# Shaping an antibody against the HigA antitoxin

The target was the HigA family addiction module antitoxin from Xanthomonadaceae.

Target sequence: MAEDPKIQTRLSGPTRHPALSGLVIQTFLNGLARALDVPATRIHSIVHGERAISADTAARLARHFGGDAASWLALQATYELKTLPNRSEIERNVQPRVAA

Starting antibody Fv: VH: QVQLQESGPGLVKPSETLSLTCTVSGGSVSSGFQDWGWIRQPPGKGLEWIGSIFFGRRTNYNPSLKSRVTISVDTSKNQFSLKMNSMTAADTAVYYCARHINLLLFLLYGENDDDLDYWGQGTLVTVSS VL: QSALTQPPSVSGAPGQRVAISCTGSSANTGDALVVHWYQQLPRTAPKLLIYGSDIRLSGVPDRFSGSQSGTSASLVITGLQPEDEADYFCQSEDVEKLIYVFGTGTKVTVL

A model of the two together, with the target as the first chain:
Amino acid sequence: MAEDPKIQTRLSGPTRHPALSGLVIQTFLNGLARALDVPATRIHSIVHGERAISADTAARLARHFGGDAASWLALQATYELKTLPNRSEIERNVQPRVAA
Amino acid sequence: QVQLQESGPGLVKPSETLSLTCTVSGGSVSSGFQDWGWIRQPPGKGLEWIGSIFFGRRTNYNPSLKSRVTISVDTSKNQFSLKMNSMTAADTAVYYCARHINLLLFLLYGENDDDLDYWGQGTLVTVSS
Amino acid sequence: QSALTQPPSVSGAPGQRVAISCTGSSANTGDALVVHWYQQLPRTAPKLLIYGSDIRLSGVPDRFSGSQSGTSASLVITGLQPEDEADYFCQSEDVEKLIYVFGTGTKVTVL
């Protein structure tokens, strides 16, 4: 997974499969919210791409699933860089500093 | 394409320890948020999840097997392993390694669903005197 | 540890509908579960068909569908084809307990 990121699914926001708004998935996400001790709306917003994973959420995910909070946050940052909507504009308009 | 291959002995004596290794190719055992697991299937019977390792560090085990199972990762060899103590005839089965589904990880970070799980071919382990 | 309960076998003629139930015991109750479905052809590893209880994996034909109500789930195959003859397993994923439990398996026979 090194050179060719698959950015299309994440650029369109949350994974929009019809079943993601279904009662079974909503019930699953409510269970996650209970396990993390957060409001269900936080988890639903994150899954739908409306809210980023914060340091607080990352710490709770690390406590429950494993890993560490920094790793959960790094994945969020990596995702945001891979899905950056204006990459072409940045590359056109911002020039690298030339080293002598 | 991620590919998994089990290796280890096909015959284990009763009371001994089974040691199996899964070699991962076409991907990294330490990449991202992956669940690397072991599943077994006695001949002609159903599947039983043994356990999994998350982020190369957090293990979750089937409660009925937990006391005699250890799963670990060797990132330098791109492998993960199963150790099961005190084998009996009831432990005779095909053992599979897998990167199995984790729906939460897919919902948070998944790109496509065509890479949700990968299984090795399985290896038969017979427990016999 | 209890497996999820499935019928040992179901059968149907080509073109017919078969349904496979997957039921948790009282020890497996909870509302943080989803169910995944696998197809296992003879002498091969299982292959994921349905995840999240009713979402078909890309490339899986429309004739496969899943549903869930509480701790009971169902896989339905309509328009049964000879290549659908296989073993089918459900598997629960519990986000609170962080465990996976397979069903007992169902052999589908195409008559």

Nothing was measured in a lab: every structure and outcome here was a computed prediction.

## The heavy-chain loops and their light-chain neighbors

The first variant was H:G110P/L:V34P (H: and L: mark the binder's heavy and light chains, unprefixed residues are the target's, and each chain is numbered sequentially). H:Gly110, in CDR-H3, had only grazed Thr9 and Arg10, while L:Val34, in CDR-L1, had rested on Phe28. The prediction, in summary: an improvement, making this the running best. The binder shifted, with H:Pro110 against Tyr79 and L:Pro34 against both Val24 and Phe28. Proline restricts the backbone and offers a nonpolar ring, which may have helped at either site.

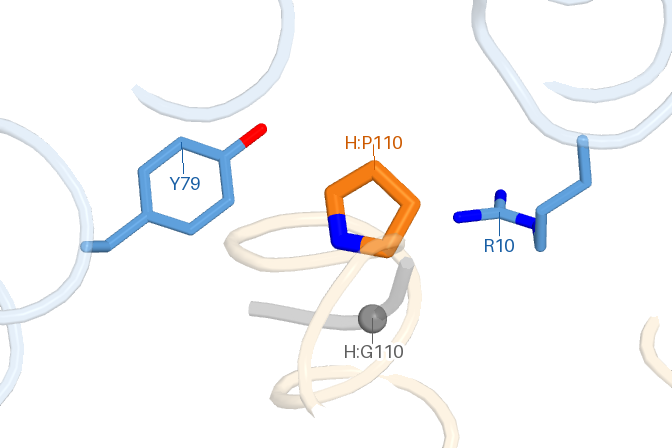
H:G110P near target Arg10 and Tyr79, with the old residue gray, the new one orange and the target's residues blue. Throughout, dashed lines are the polar contacts of just the one model drawn; the text goes by what most predictions agree on, which may be fewer bonds.

H:L103V/H:Y109I changed a leucine lying on Phe28 and a tyrosine spanning Leu75, Gln76 and Tyr79. When assessed, the binder was predicted to perform like the running best, which stayed in place. In a shifted pose, H:Val103 kept Phe28, but H:Ile109 reached only Leu75. New contacts, including H:Leu104 with Trp72 and H:Phe106 with Leu20, may have offset the missing ring.

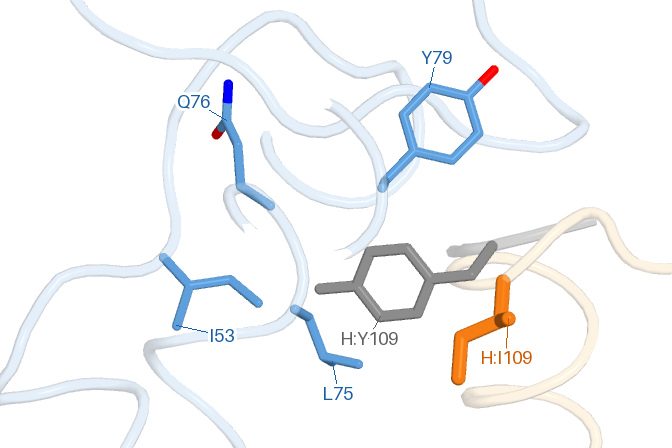
H:Y109I with target Ile53, Leu75, Gln76 and Tyr79.

H:Y109R/L:L98G replaced the same tyrosine and a CDR-L3 leucine that touched His64 and Phe65. Honestly, the modeled mutant looked like a step backward. The pose moved, and neither new residue found a lasting partner. Arginine probably suited the largely nonpolar patch poorly, and glycine had no side chain to pack, but the two effects could not be separated.

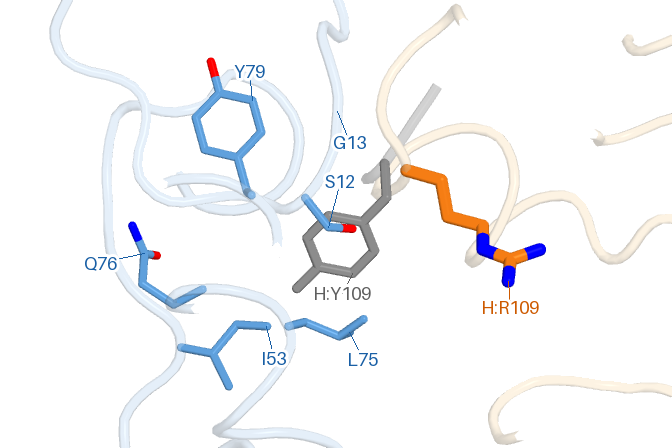
H:Y109R with target Leu75, Gln76 and Tyr79.

H:F54L/H:L108M altered a CDR-H2 ring set against Phe65 and Trp72, and a leucine against Ile46 and Val47. After these mutations, the binder was expected to hold the target about as tightly as the running best did, and neither was kept. H:Leu54 only brushed Phe65, H:Met108 lay on Ile46 and Ile53, and H:Tyr109 gained a hydrogen bond to Gln76. Gains and losses perhaps canceled.

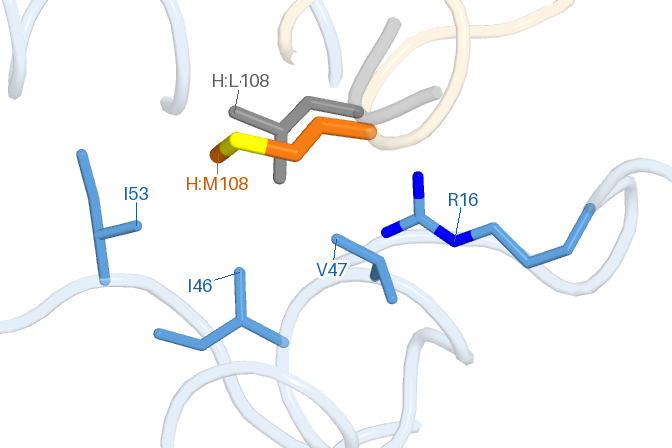
H:L108M with target Ile46, Val47 and Ile53.

H:L105M/L:Y100L swapped a leucine on Trp72 and a CDR-L3 tyrosine with no consistent target contact. This variant was predicted to bind more strongly than the running best, and replaced it. H:Met105 stayed on Trp72 and L:Leu100 remained out of contact, while salt bridges formed from H:Arg57 to Asp68 and from H:Glu111 to Lys82. Flexible methionine may have fitted the tryptophan ring better, or the light-chain mutation may have acted indirectly.

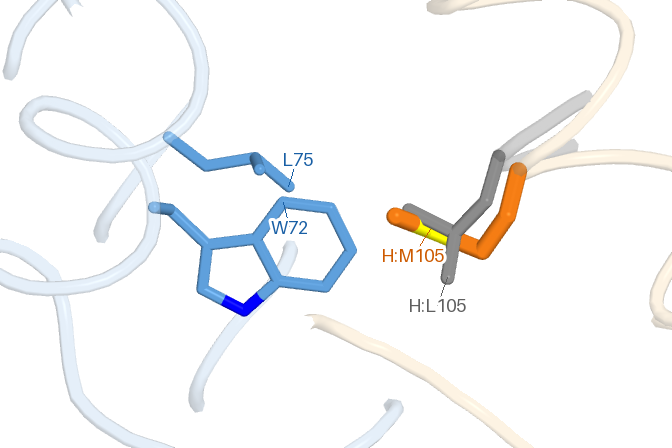
H:L105M with target Trp72 and Leu75.

H:M105L/H:P110G restored two starting residues. The methionine had touched Trp72, and the proline had met His17 and Tyr79, with a backbone hydrogen bond to the latter. The modeled complex suggested looser binding than the running best's. H:Leu105 still reached Trp72, but H:Gly110 lost touch with the target, and H:Tyr109 left Gln76. That hinted at proline organizing the loop, although both reversions could have mattered.

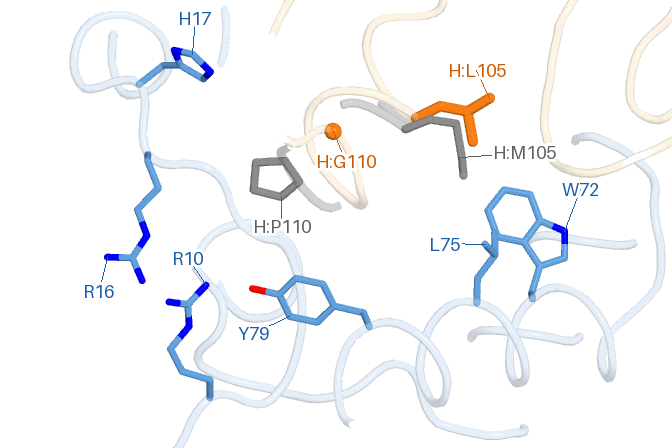
H:M105L/H:P110G with target His17, Trp72 and Tyr79.

## Around Asp68 and Phe28

H:R57G/L:P34V exchanged the arginine paired with Asp68 and the proline on Val24 and Phe28. In short, the computed result was a setback. H:Gly57 merely skimmed Phe65, L:Val34 kept only Val24, and H:Phe54 came off Phe65 and Trp72. CDR-H2 made new backbone hydrogen bonds to Phe65 and Gly67, apparently too little to repay the lost salt bridge and packing.

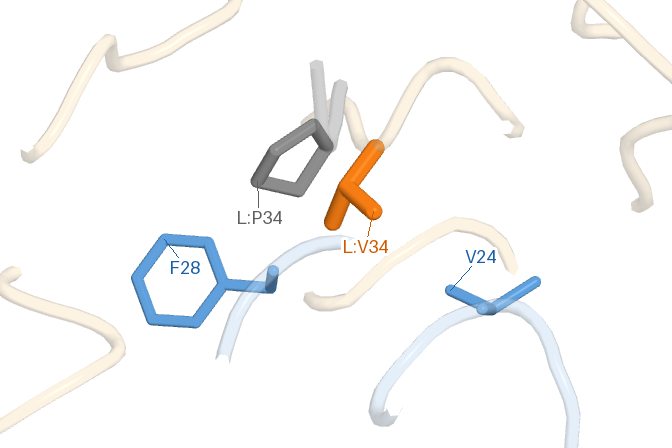
L:P34V with target Val24 and Phe28.

H:L103I/H:Y109I revisited the leucine on Phe28 and the tyrosine on Leu75, Gln76 and Tyr79. On assessment, the modeled binder underperformed the running best. H:Ile103 touched Phe28 and Phe65, but the pose changed, leaving H:Ile109 just brushing Gln8 and H:Leu104 off Phe28 and Leu32. The Asp68 salt bridge also went. H:Y109I had been tolerated alongside H:L103V in an earlier running best, so its cost seemed to depend on the residues around it.

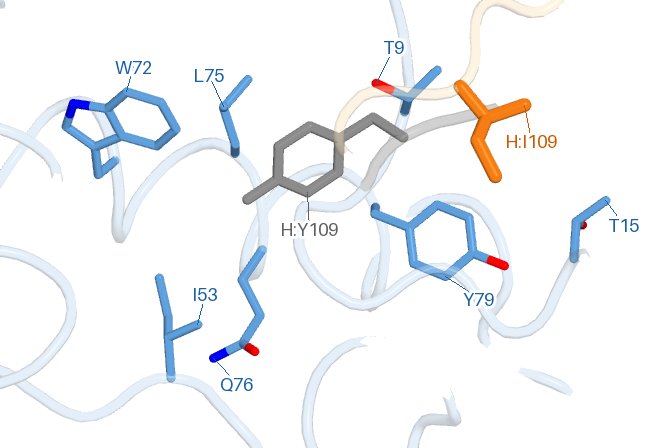
H:Y109I with target Trp72, Leu75, Gln76 and Tyr79.

## The tip of CDR-H3 and the surrounding loops

H:L108F/L:I55W enlarged two side chains. H:Leu108 had sat loosely near Ile46, Val47, Trp72 and Tyr79, and L:Ile55, in CDR-L2, had rested on Ala19. Frankly, the prediction looked like a step down from the running best. H:Phe108 met Arg10, Leu11 and Trp72, and L:Trp55 met His17 and Pro18, but the binder moved and H:Leu104 lost Phe28. Accommodating the rings may have disturbed more valuable packing.

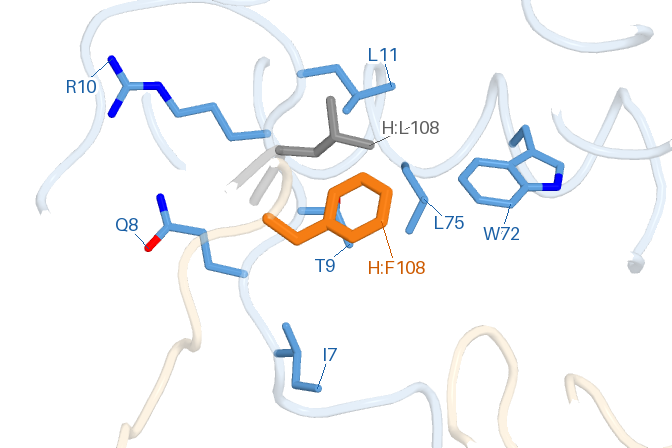
H:L108F with target Arg10, Leu11 and Trp72.

H:F54L/H:Y109G replaced the ring on Phe65 and Trp72 and the ring on Leu75, Gln76 and Tyr79. Afterward, the binder's predicted hold was looser than that of the running best. H:Leu54 retained Phe65, H:Gly109 made no stable contact, and H:Met105 left Trp72 as the pose shifted. Since H:F54L had appeared in a neutral variant, losing the tyrosine was the likelier cause.

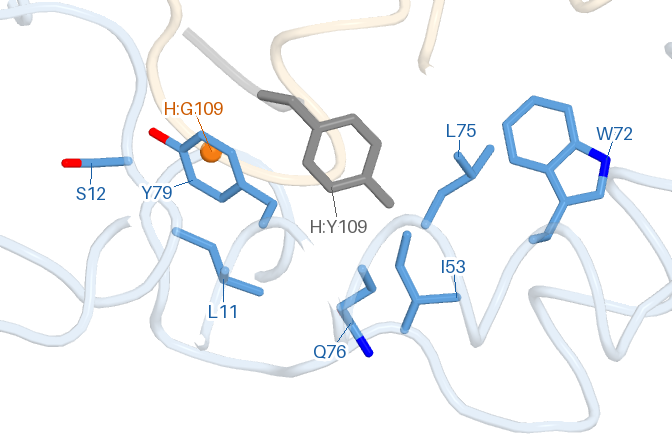
H:Y109G with target Trp72, Leu75, Gln76 and Tyr79.

H:P110M/L:P34D substituted both introduced prolines, one on His17 and Tyr79, the other on Val24 and Phe28. Computed binding was weaker for this variant than for the running best. In an altered pose, H:Met110 only grazed Lys6, Thr9 and His17, and L:Asp34 only grazed Val24 and Thr27. The loops may have lost useful rigidity, and aspartate's charge was probably unwelcome on a nonpolar surface.

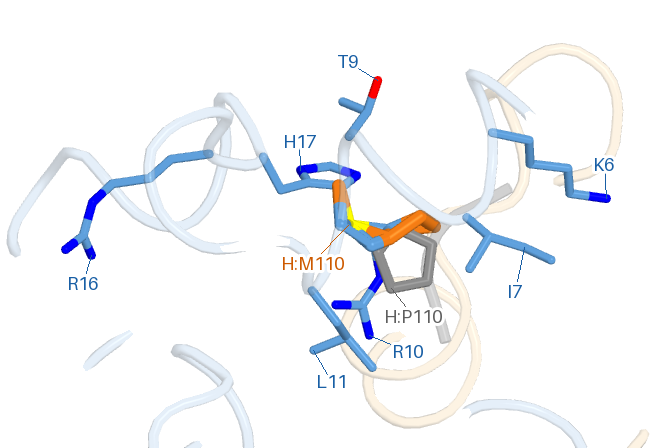
H:P110M with target Lys6, Thr9 and His17.

## The helical surface from Val24 to Ala35

L:G52S/L:E96D changed a glycine at the edge of Ile25 and a glutamate that lay along Gly31, Arg34 and Ala35, forming a salt bridge with Arg34. The modeled complex pointed to loosened binding relative to the running best. L:Ser52 remained marginal, while L:Asp96 kept only Ala35. Aspartate has the same charge but is one carbon shorter, so it likely lacked the reach for Arg34.

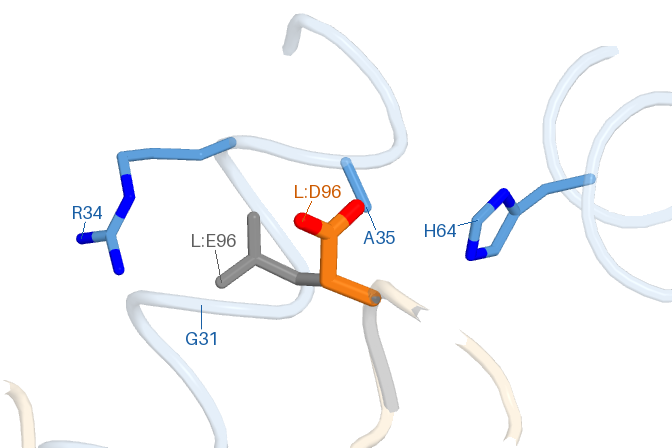
L:E96D with target Gly31, Arg34 and Ala35.

H:L104Y/H:Y109V replaced a leucine nestled among Phe28, Leu32 and Phe65, plus the tyrosine on Leu75, Gln76 and Tyr79. The predicted verdict: a setback. H:Tyr104 kept both phenylalanines but missed Leu32, and H:Val109 held only Leu75. The repositioned binder gained backbone hydrogen bonds to His17 and lost the Asp68 salt bridge. Too much bulk at one site, too little at the other, or both could explain it.

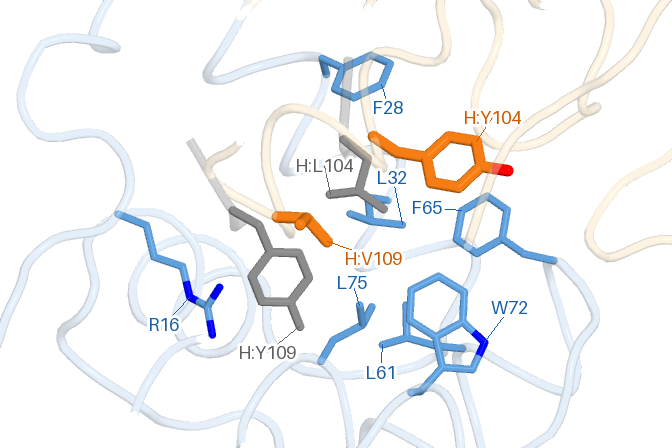
H:L104Y/H:Y109V with target Phe28, Leu32, Phe65 and Leu75.

H:L104G/L:L33F changed that same nestled leucine and a CDR-L1 leucine that scarcely reached Val24. Once assessed, the binder was expected to underperform the running best. H:Gly104 only skimmed Phe28, L:Phe33 found no regular partner, and the salt bridges to Asp68 and Lys82 disappeared. Leaving the hydrophobic patch unfilled was plausibly the main cost.

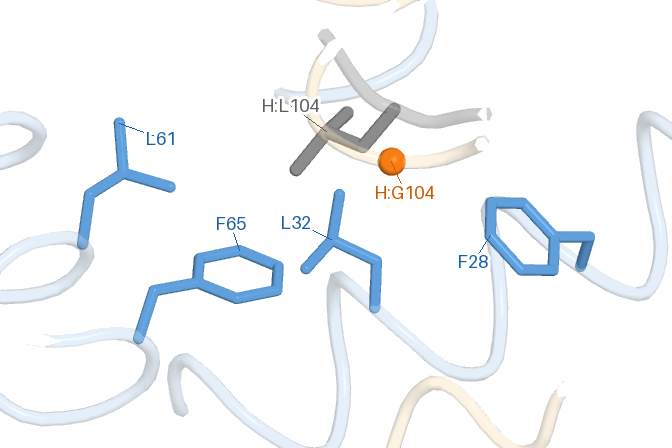
H:L104G with target Phe28, Leu32, Leu61 and Phe65.

## The loop around His17 and Ala19

L:I55V/L:E93Y altered the isoleucine on Ala19 and a glutamate lightly touching Phe28. Honestly, this mutant looked like a backward step in the prediction. Neither new residue engaged the target consistently. The pose shifted, and despite some new heavy-chain contacts, CDR-H2 lost interactions with Arg63, Asp68 and Trp72. The local contacts did not explain such distant changes.

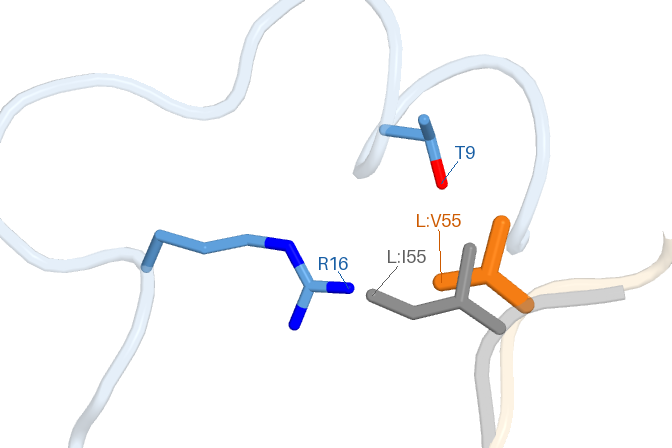
L:I55V with target Thr9 and Arg16, the old binder overlaid on the new pose.

H:F106Q/H:E111G replaced a phenylalanine on His17 and the glutamate paired with Lys82. After these mutations, the binder was predicted to grip the target more tightly than the running best did, and both were kept. H:Gln106 only brushed His17, as H:Gly111 did Thr9 and Arg10. However, the framework residue L:Tyr51 now lay against His17 and hydrogen-bonded to it, and H:Leu107 reached Ile25. Removing the ring or freeing the backbone may have let these residues settle in.

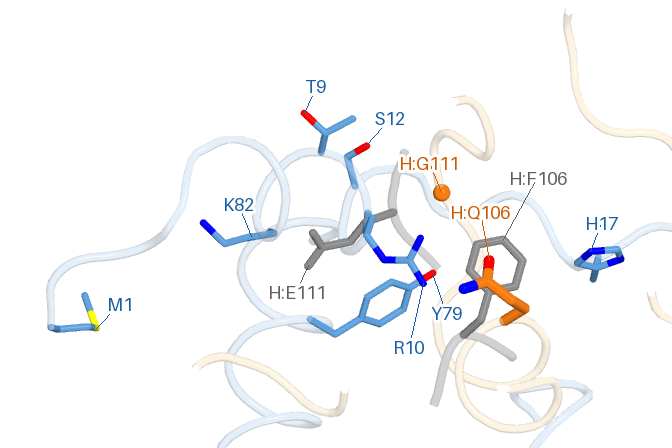
H:F106Q/H:E111G with target Thr9, Arg10, His17 and Lys82.

## The whole interface

The overall best design carried H:L105M/H:F106Q/H:G110P/H:E111G/L:V34P/L:Y100L. It was predicted to bind far better than the starting antibody, with a confidently modeled interface. Its mutations arrived in pairs, so none earned individual credit.

Final sequence: VH: QVQLQESGPGLVKPSETLSLTCTVSGGSVSSGFQDWGWIRQPPGKGLEWIGSIFFGRRTNYNPSLKSRVTISVDTSKNQFSLKMNSMTAADTAVYYCARHINLLMQLLYPGNDDDLDYWGQGTLVTVSS VL: QSALTQPPSVSGAPGQRVAISCTGSSANTGDALPVHWYQQLPRTAPKLLIYGSDIRLSGVPDRFSGSQSGTSASLVITGLQPEDEADYFCQSEDVEKLILVFGTGTKVTVL

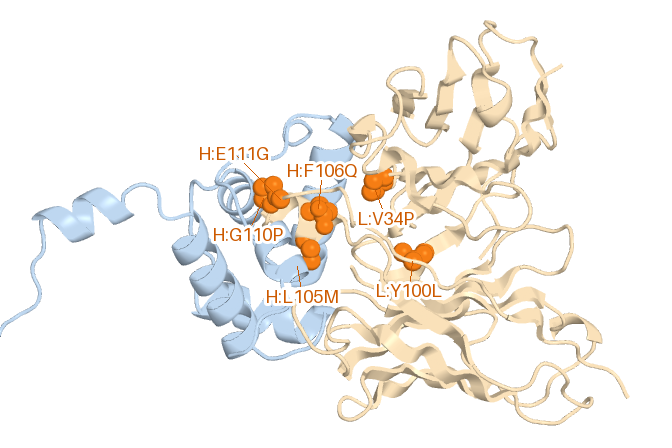
The final complex, with the target pale blue, the binder pale orange and side chains that differ from the start as orange spheres.

The predictions favored nonpolar coverage of the target's Phe28, Leu32, Phe65 and Trp72. Aliphatic H:Leu103, H:Leu104, H:Leu107, L:Val95 and L:Leu98 supplied much of it, joined by flexible H:Met105 and aromatic H:Phe33 and H:Phe54. H:Tyr109 spanned Leu75, Gln76 and Tyr79 as no tested replacement did. H:Pro110 and L:Pro34 were also favored, the former perhaps for loop shape, since it made no firm contact in the final complex.

Around that core, the favored design placed a positive H:Arg57 at Asp68, acidic L:Asp31 and L:Glu96 at Arg34, and hydrogen bonds from H:Arg58 to the Arg63 and His64 backbone and from L:Tyr51 to His17. The Lys82 salt bridge appeared dispensable.

With the caveat that every variant combined mutations, the predictions argued against cutting packing residues down to glycine, putting charges on nonpolar patches, shortening L:Glu96, resizing L:Ile55, or swapping H:Leu104 or H:Leu108 for a bulky ring.